Client: The target is a Rieske domain-containing protein from Burkholderiaceae.

Target sequence: MSDIKCTDNVKSWARVDGLSSSATAFPAVAKIGDLRVVILDTGNGLRGVELACPHMKAPMSNGIMMGQGTMVRCPKHNFIFRLSDGKGVNCVGLNLKVYEVRRDGDGVEVLV

Starting minibinder: QYYLYFSNFEKARKILMKLLKKLSRESRRKLIEELKGIGLDKDTYIVLSESIKQKDYPVFLHLYKYLIKEGKYEKVEKIFRILISLVKEQ

A model of the two together, with the target as the first chain:
């Protein structure tokens, strides 16, 4: 019997309790253990961002979609982040953590 | 001379806000069109364009300041000159 030691960085899909792919109004906050992820409906699929803006921890659940679903703006200080990679558009060295999200049956899953 | 005004945000901010607030609807449309031609990256252009359409001038000014911080002085000068020209033509 051998232990597999290379799974420490393996991401997996986590089902979000209490969310329905058909009934939930987005944005919605997903709780996965201690992790809080805001799930956004971009118009071209679902995307996740961390709840706390990297600047001053403002809740990104209040974020404003821009660029037809390609960017999100924190309303506190108007920092804007790309949803594809989380990179700041108008800020140096600030990045918003982003997550892949999928619909799976009636459920919603986040890659963590 | 004028380059120092364009790239000094503290001096430019009040002038920029006055110019932006004077723009007619047609001048805002013209501004969006002219910004296509000054070599902005796609994301910067999208943010500027949407801020102009929505008259969200604090966001416009934040991006202007960011361009100065990134050393994009030629682009900042072009934006400033376009604004002056559009207001004068009204």
């Amino acid at each position: 019997m051998s232990d597999i030691k290379c799974t420490d960085n393996v991401k997996s899909w986590a089902r979000v309790d209490g969310l329905s792919s058909s009934a939930t109004a987005f944005p919605a906050v997903a709780k996965i253990g201690d992790l809080r992820v805001v799930i956004l409906d971009t118009g071209n699929g679902l995307r996740g961002v961390e709840l706390a803006c990297p600047h001053m921890k403002a809740p990104m659940s209040n974020g404003i979609m821009m660029g037809q679903g390609t960017m999100v703006r924190c309303p506190k200080h108007n920092f804007i982040f790309r949803l594809s990679d989380g990179k700041g558009v108008n800020c140096v060295g600030l990045n918003l953590k982003v997550y892949e999200v999928r619909r799976d049956g009636d459920g919603v899953e986040v890659l963590v | 001379q004028y380059y120092l005004y364009f790239s000094n945000f503290e001096k430019a901010r009040k002038i920029l806000m006055k110019l932006l607030k004077k723009l007619s609807r047609e001048s805002r449309r013209k501004l969006i069109e002219e910004l296509k031609g000054i070599g902005l990256d796609k994301d910067t252009y999208i943010v500027l364009s949407e801020s102009i359409k929505q008259k969200d001038y604090p966001v416009f000014l934040h991006l202007y300041k960011y361009l100065i911080k990134e050393g994009k002085y030629e682009k900042v000068e072009k934006i400033f000159r376009i604004l002056i020209s559009l207001v004068k033509e009204q």

Consultant: Every structure and binding change here is a computed prediction, not an observation.

Client: Does changing the binder's aspartate 43 to valine and histidine 62 to phenylalanine weaken or strengthen binding?

Consultant: The starting design has no reliable placement on the target, so its contacts are unknown. The pair weakens predicted binding, and the variant is equally hard to place.

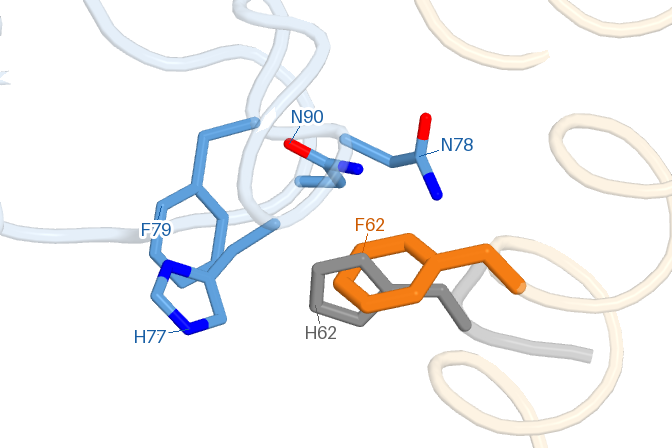
Histidine 62 to phenylalanine near target His77, Asn78, Phe79 and Asn90, with the old side chain gray, the new one orange and target residues blue. These views use one predicted model apiece and draw its polar contacts as dashes; a bond that most other predictions lack is treated as absent in the text.

Client: Would you expect glutamate 50 to isoleucine, with glutamate 70 to histidine, to loosen the hold?

Consultant: Yes, the modelled hold loosens. Two negative charges go, but without a dependable pose the cause is unclear.

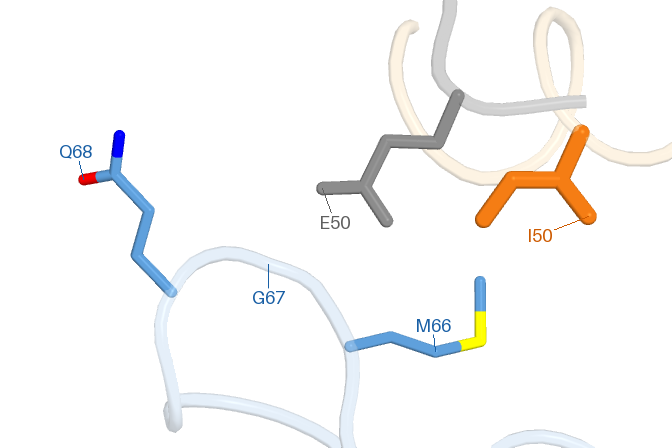
Glutamate 50 to isoleucine beside target Met66, Gly67 and Gln68.

Client: Your verdict on glutamate 50 to lysine plus leucine 63 to phenylalanine: help, hindrance or neither?

Consultant: A predicted hindrance. Reversing a charge and enlarging a hydrophobic side chain leaves the pose unresolved.

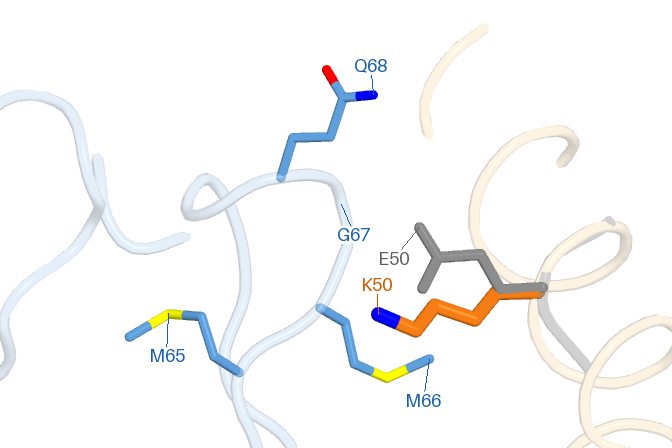
Glutamate 50 to lysine beside target Met65, Met66, Gly67 and Gln68.

Client: Should glutamate 50 to lysine with glutamate 70 to valine keep, gain or lose binding?

Consultant: It is expected to lose binding, again with no clear pose. Lysine recurs with a different partner, which casts suspicion on it without isolating it.

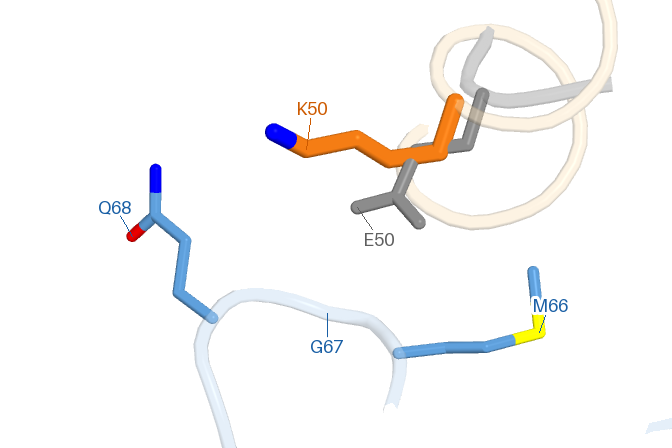
Glutamate 50 to lysine near target Met66, Gly67 and Gln68.

Client: Characterise the effect of aspartate 43 to serine and leucine 63 to isoleucine.

Consultant: Unfavourable: computed binding suffers. There are no trustworthy contacts to explain why.

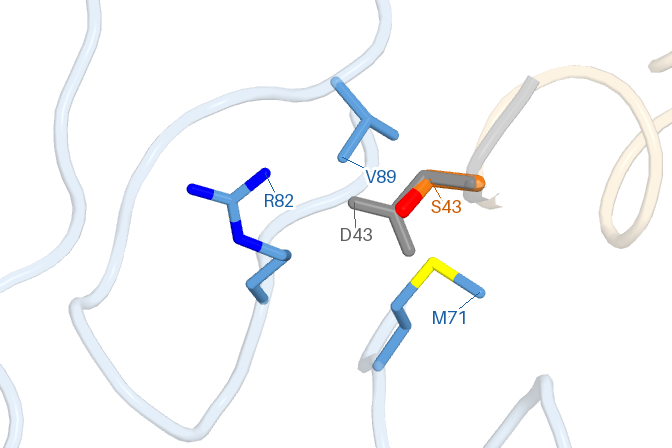
Aspartate 43 to serine near target Met71, Arg82 and Val89.

Client: Do isoleucine 46 to glutamine and proline 58 to glycine make a weaker binder?

Consultant: Yes, a weaker one in the prediction, and still unplaced. Glycine may make its helix more flexible, though that is conjecture. The starting sequence remains the working design.

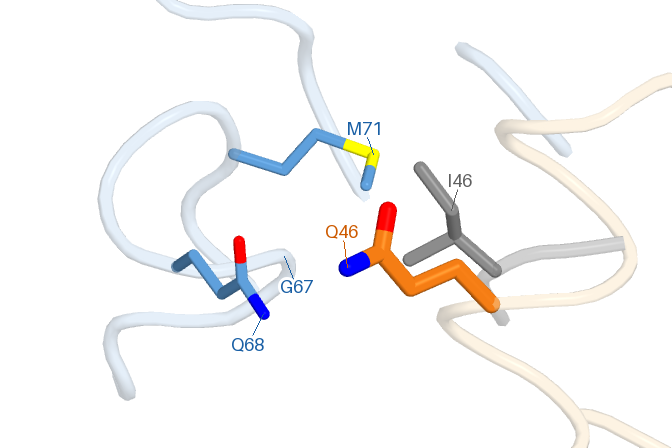
Isoleucine 46 to glutamine near target Gly67, Gln68 and Met71.

Client: Do threonine 44 to valine and valine 47 to alanine, both in helix 4, weaken or strengthen binding?

Consultant: They strengthen predicted binding, and a credible pose appears. Binder Val44 grazes target Val89, while Ala47 lightly meets target Met66, Met71 and Ile80. Losing a hydroxyl and trimming a side chain may let the helix settle against this hydrophobic patch. Both replacements enter the working design.

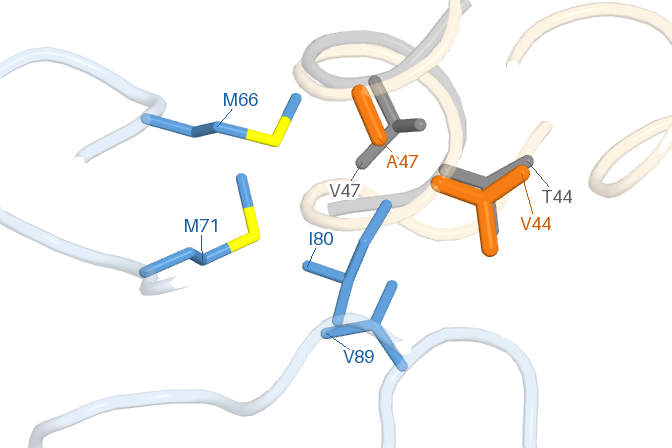
Valine 47 to alanine and threonine 44 to valine, with target Met66, Met71, Ile80 and Val89.

Client: Binder Ile46 now rests on target Met71, and Val59, in helix 5, against target Arg73 and Asn78. Would isoleucine 46 to leucine with valine 59 to glutamate loosen the hold?

Consultant: Yes, the modelled hold loosens greatly, and the pose becomes uncertain. Glutamate near arginine sounds attractive, but close packing may matter more there. Leucine's different branching could also be responsible.

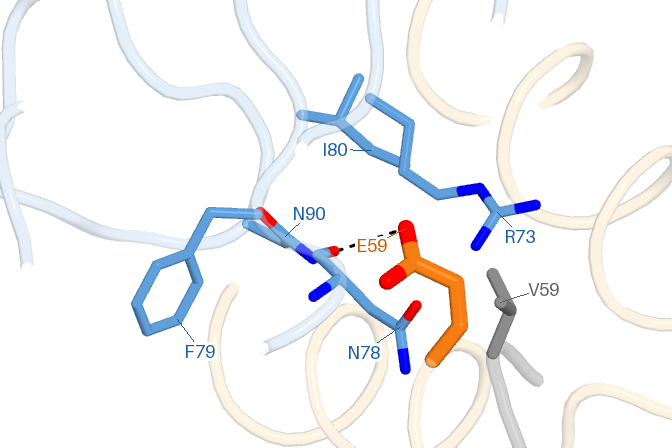
Valine 59 to glutamate among target Arg73, Asn78, Phe79, Ile80 and Asn90.

Client: Binder Glu50 lies against target Met66 and hydrogen-bonds to the backbone of target Gly67. What is your verdict on glutamate 50 to leucine with valine 59 to tryptophan?

Consultant: A major predicted hindrance, with no dependable pose left. Leucine's side chain cannot form that hydrogen bond, and tryptophan may be too large for valine's place.

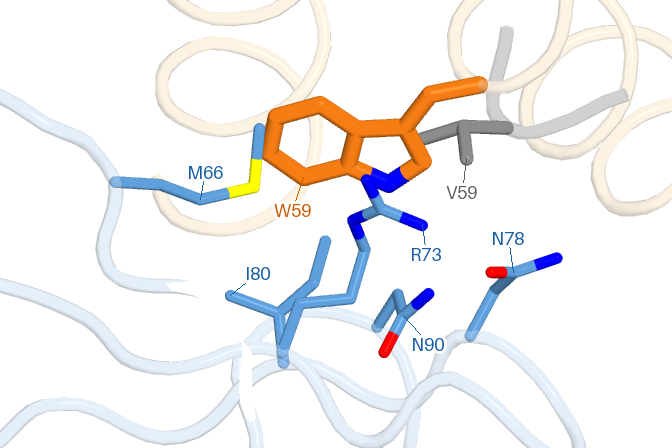
Valine 59 to tryptophan among target Met66, Arg73, Asn78, Ile80 and Asn90.

Client: Binder Leu63 leans on target Asn90. Should leucine 63 to serine, with isoleucine 46 to glutamate at the Met71 contact, keep, gain or lose binding?

Consultant: It is expected to lose binding, and its placement is unclear. Two hydrophobic side chains turn polar, probably sacrificing packing on both helices.

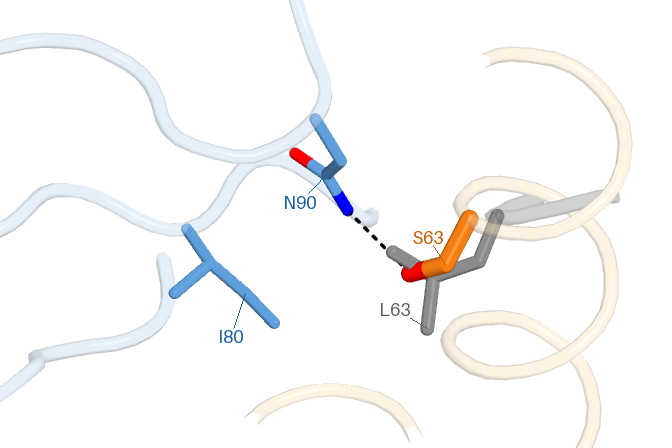
Leucine 63 to serine beside target Ile80 and Asn90.

Client: Characterise alanine 47 to methionine, at the hydrophobic patch, together with glutamate 50 to tyrosine, at the Gly67 bond.

Consultant: Very unfavourable: computed binding drops sharply and no reliable pose survives. Methionine may overfill the space alanine occupies, while tyrosine removes the carboxylate that reaches Gly67.

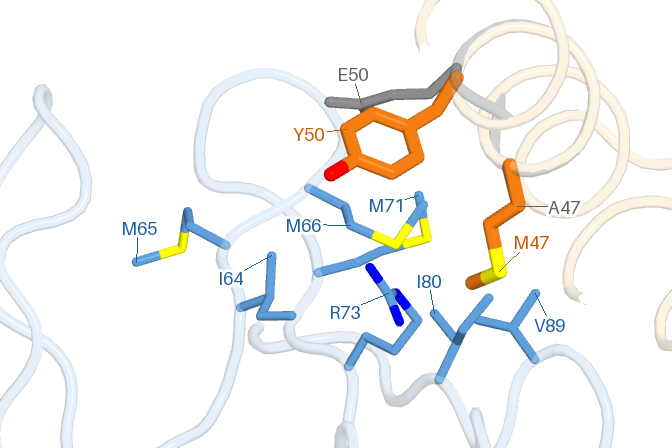
Alanine 47 to methionine and glutamate 50 to tyrosine, overlaid on the earlier pose near target Met66, Met71 and Ile80.

Client: Do isoleucine 46 to lysine and glutamate 50 to tyrosine, at the Met71 and Gly67 contacts, make a weaker binder?

Consultant: Yes, far weaker in the prediction, and without a settled pose. A charge against Met71 plausibly adds to the trouble at position 50. The working design stays unchanged.

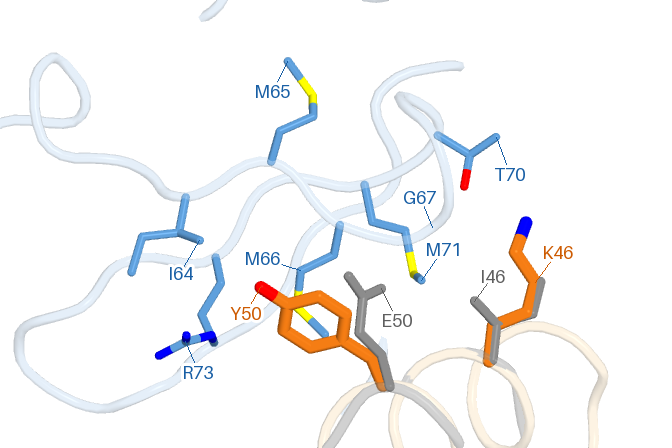
Glutamate 50 to tyrosine and isoleucine 46 to lysine, overlaid on the earlier pose near target Met66, Gly67 and Met71.

Client: Binder His62 sits against target Phe79 and hydrogen-bonds to target Asn90 and the His77 backbone. Binder Glu77 makes no lasting target contact. Do histidine 62 to alanine and glutamate 77 to arginine weaken or strengthen binding?

Consultant: They strengthen predicted binding greatly, and both are carried forward. Ala62 only brushes target Asn78 and Asn90, and Arg77 has no stable partner, so the contacts do not explain the gain. Perhaps histidine's bulk costs more than its bonds repay, but arginine could contribute indirectly.

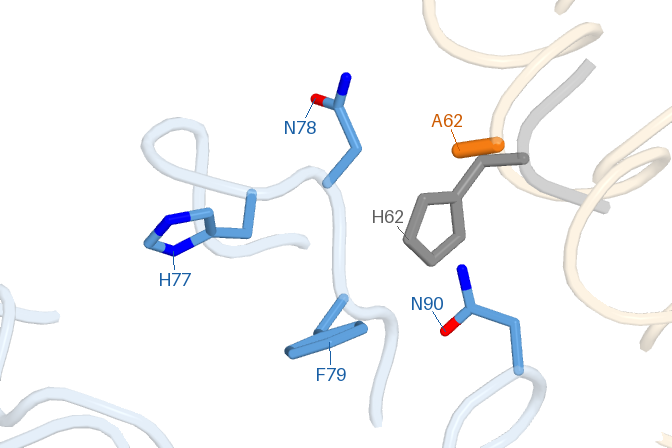
Histidine 62 to alanine beside target His77, Asn78, Phe79 and Asn90.

Client: Binder Tyr66 lies on target Asn90 and Val92, and Glu50 still meets target Met66 and Gly67. Would glutamate 50 to aspartate with tyrosine 66 to glycine loosen the hold?

Consultant: No, the modelled hold tightens, and both join the working design. Asp50 keeps the Gly67 hydrogen bond but leaves Met66. Binder Gly66 scarcely reaches Asn90, while Leu63 gains contact with target Ile80. Smaller side chains may allow a closer fit, though neither replacement is tested alone.

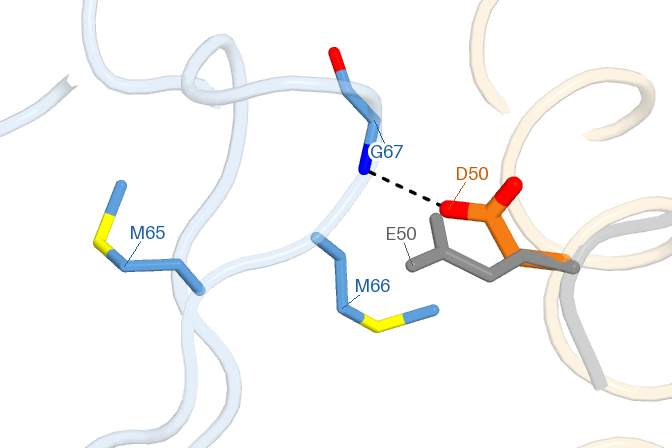
Glutamate 50 to aspartate beside target Met65, Met66 and Gly67.

Client: Binder Ser7 and Tyr73, in helices 1 and 6, make no persistent target contact. Your verdict on serine 7 to arginine with tyrosine 73 to histidine?

Consultant: Neither help nor hindrance, really, in the prediction. The new residues also stay off the target, which probably explains it. They are not kept.

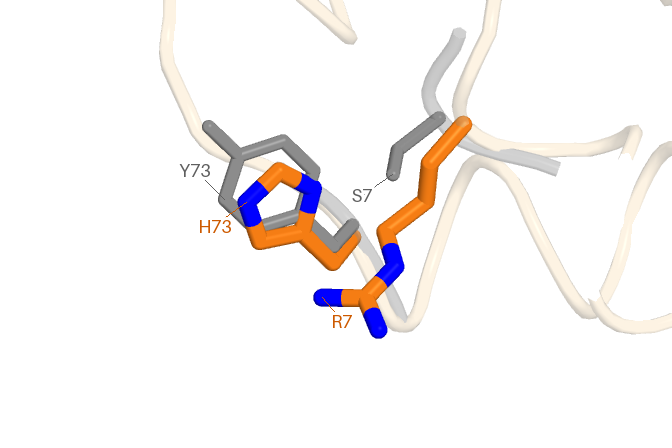
Serine 7 to arginine and tyrosine 73 to histidine, with no target residue close enough to draw.

Client: Binder Asp50 bonds to target Gly67, and Pro58 just reaches target Asn78. Should aspartate 50 to phenylalanine with proline 58 to histidine keep, gain or lose binding?

Consultant: It is expected to lose a great deal. Phe50 presses against target Met66 and Gly67 but loses the hydrogen bond, while His58 still only grazes Asn78. Packing seems a poor substitute for that bond, although losing proline may matter too.

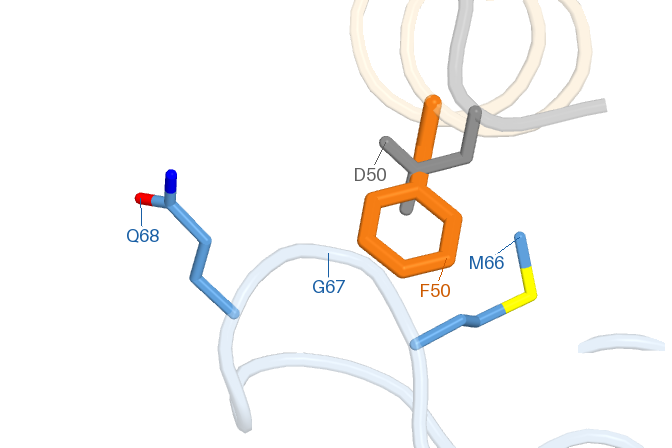
Aspartate 50 to phenylalanine beside target Met66, Gly67 and Gln68.

Client: Characterise arginine 29 to glutamate and isoleucine 82 to alanine, in binder helices 3 and 6, where neither holds a target contact.

Consultant: Neutral: computed binding is essentially unaltered, probably because neither new residue engages the target. The working design stands.

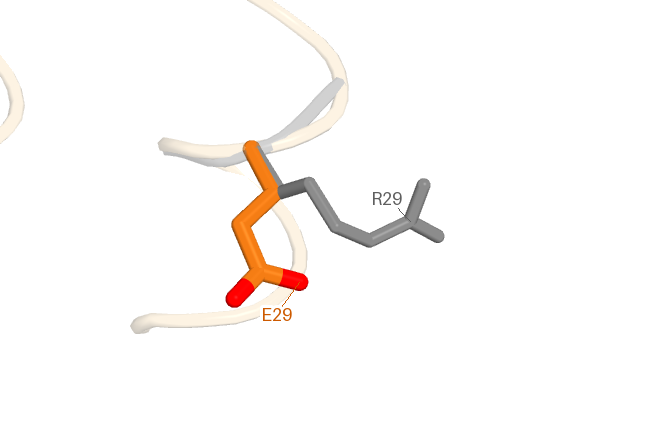
Arginine 29 to glutamate, with no target residue close enough to draw.

Client: Which design comes out best?

Consultant: The one carrying Val44, Ala47, Asp50, Ala62, Gly66 and Arg77. It is predicted to bind far better than the start, with a confidently modelled interface.

Final sequence: QYYLYFSNFEKARKILMKLLKKLSRESRRKLIEELKGIGLDKDVYIALSDSIKQKDYPVFLALYKGLIKEGKYEKVRKIFRILISLVKEQ

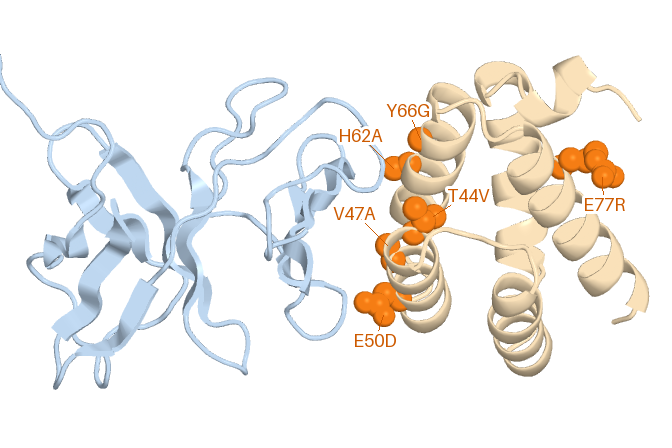
The final complex, with the target pale blue, the binder pale orange and side chains that differ from the start as orange spheres.

Client: What does this target want from a binder?

Consultant: The predictions favour compact hydrophobic packing from helices 4 and 5, flanked by acidic side chains. Binder Ile46 and Ala47 cover target Met71, Val59 rests on target Arg73, Leu63 on target Ile80 and Asn90, and Glu70 on target Val92. Binder Asp43 forms a salt bridge with target Arg82 and touches Val89, while Asp56, in a loop, pairs with target Arg73.

At binder position 50, they favour a carboxylate that can hydrogen-bond to the target's Gly67 backbone, since every variant without one fares worse. They also favour small residues at binder positions 47, 62 and 66. They discourage polar residues at 46, serine at 63, charge or bulk at 59, and removing the acid at 43. Because every replacement comes paired with another, these single-position preferences remain inferences.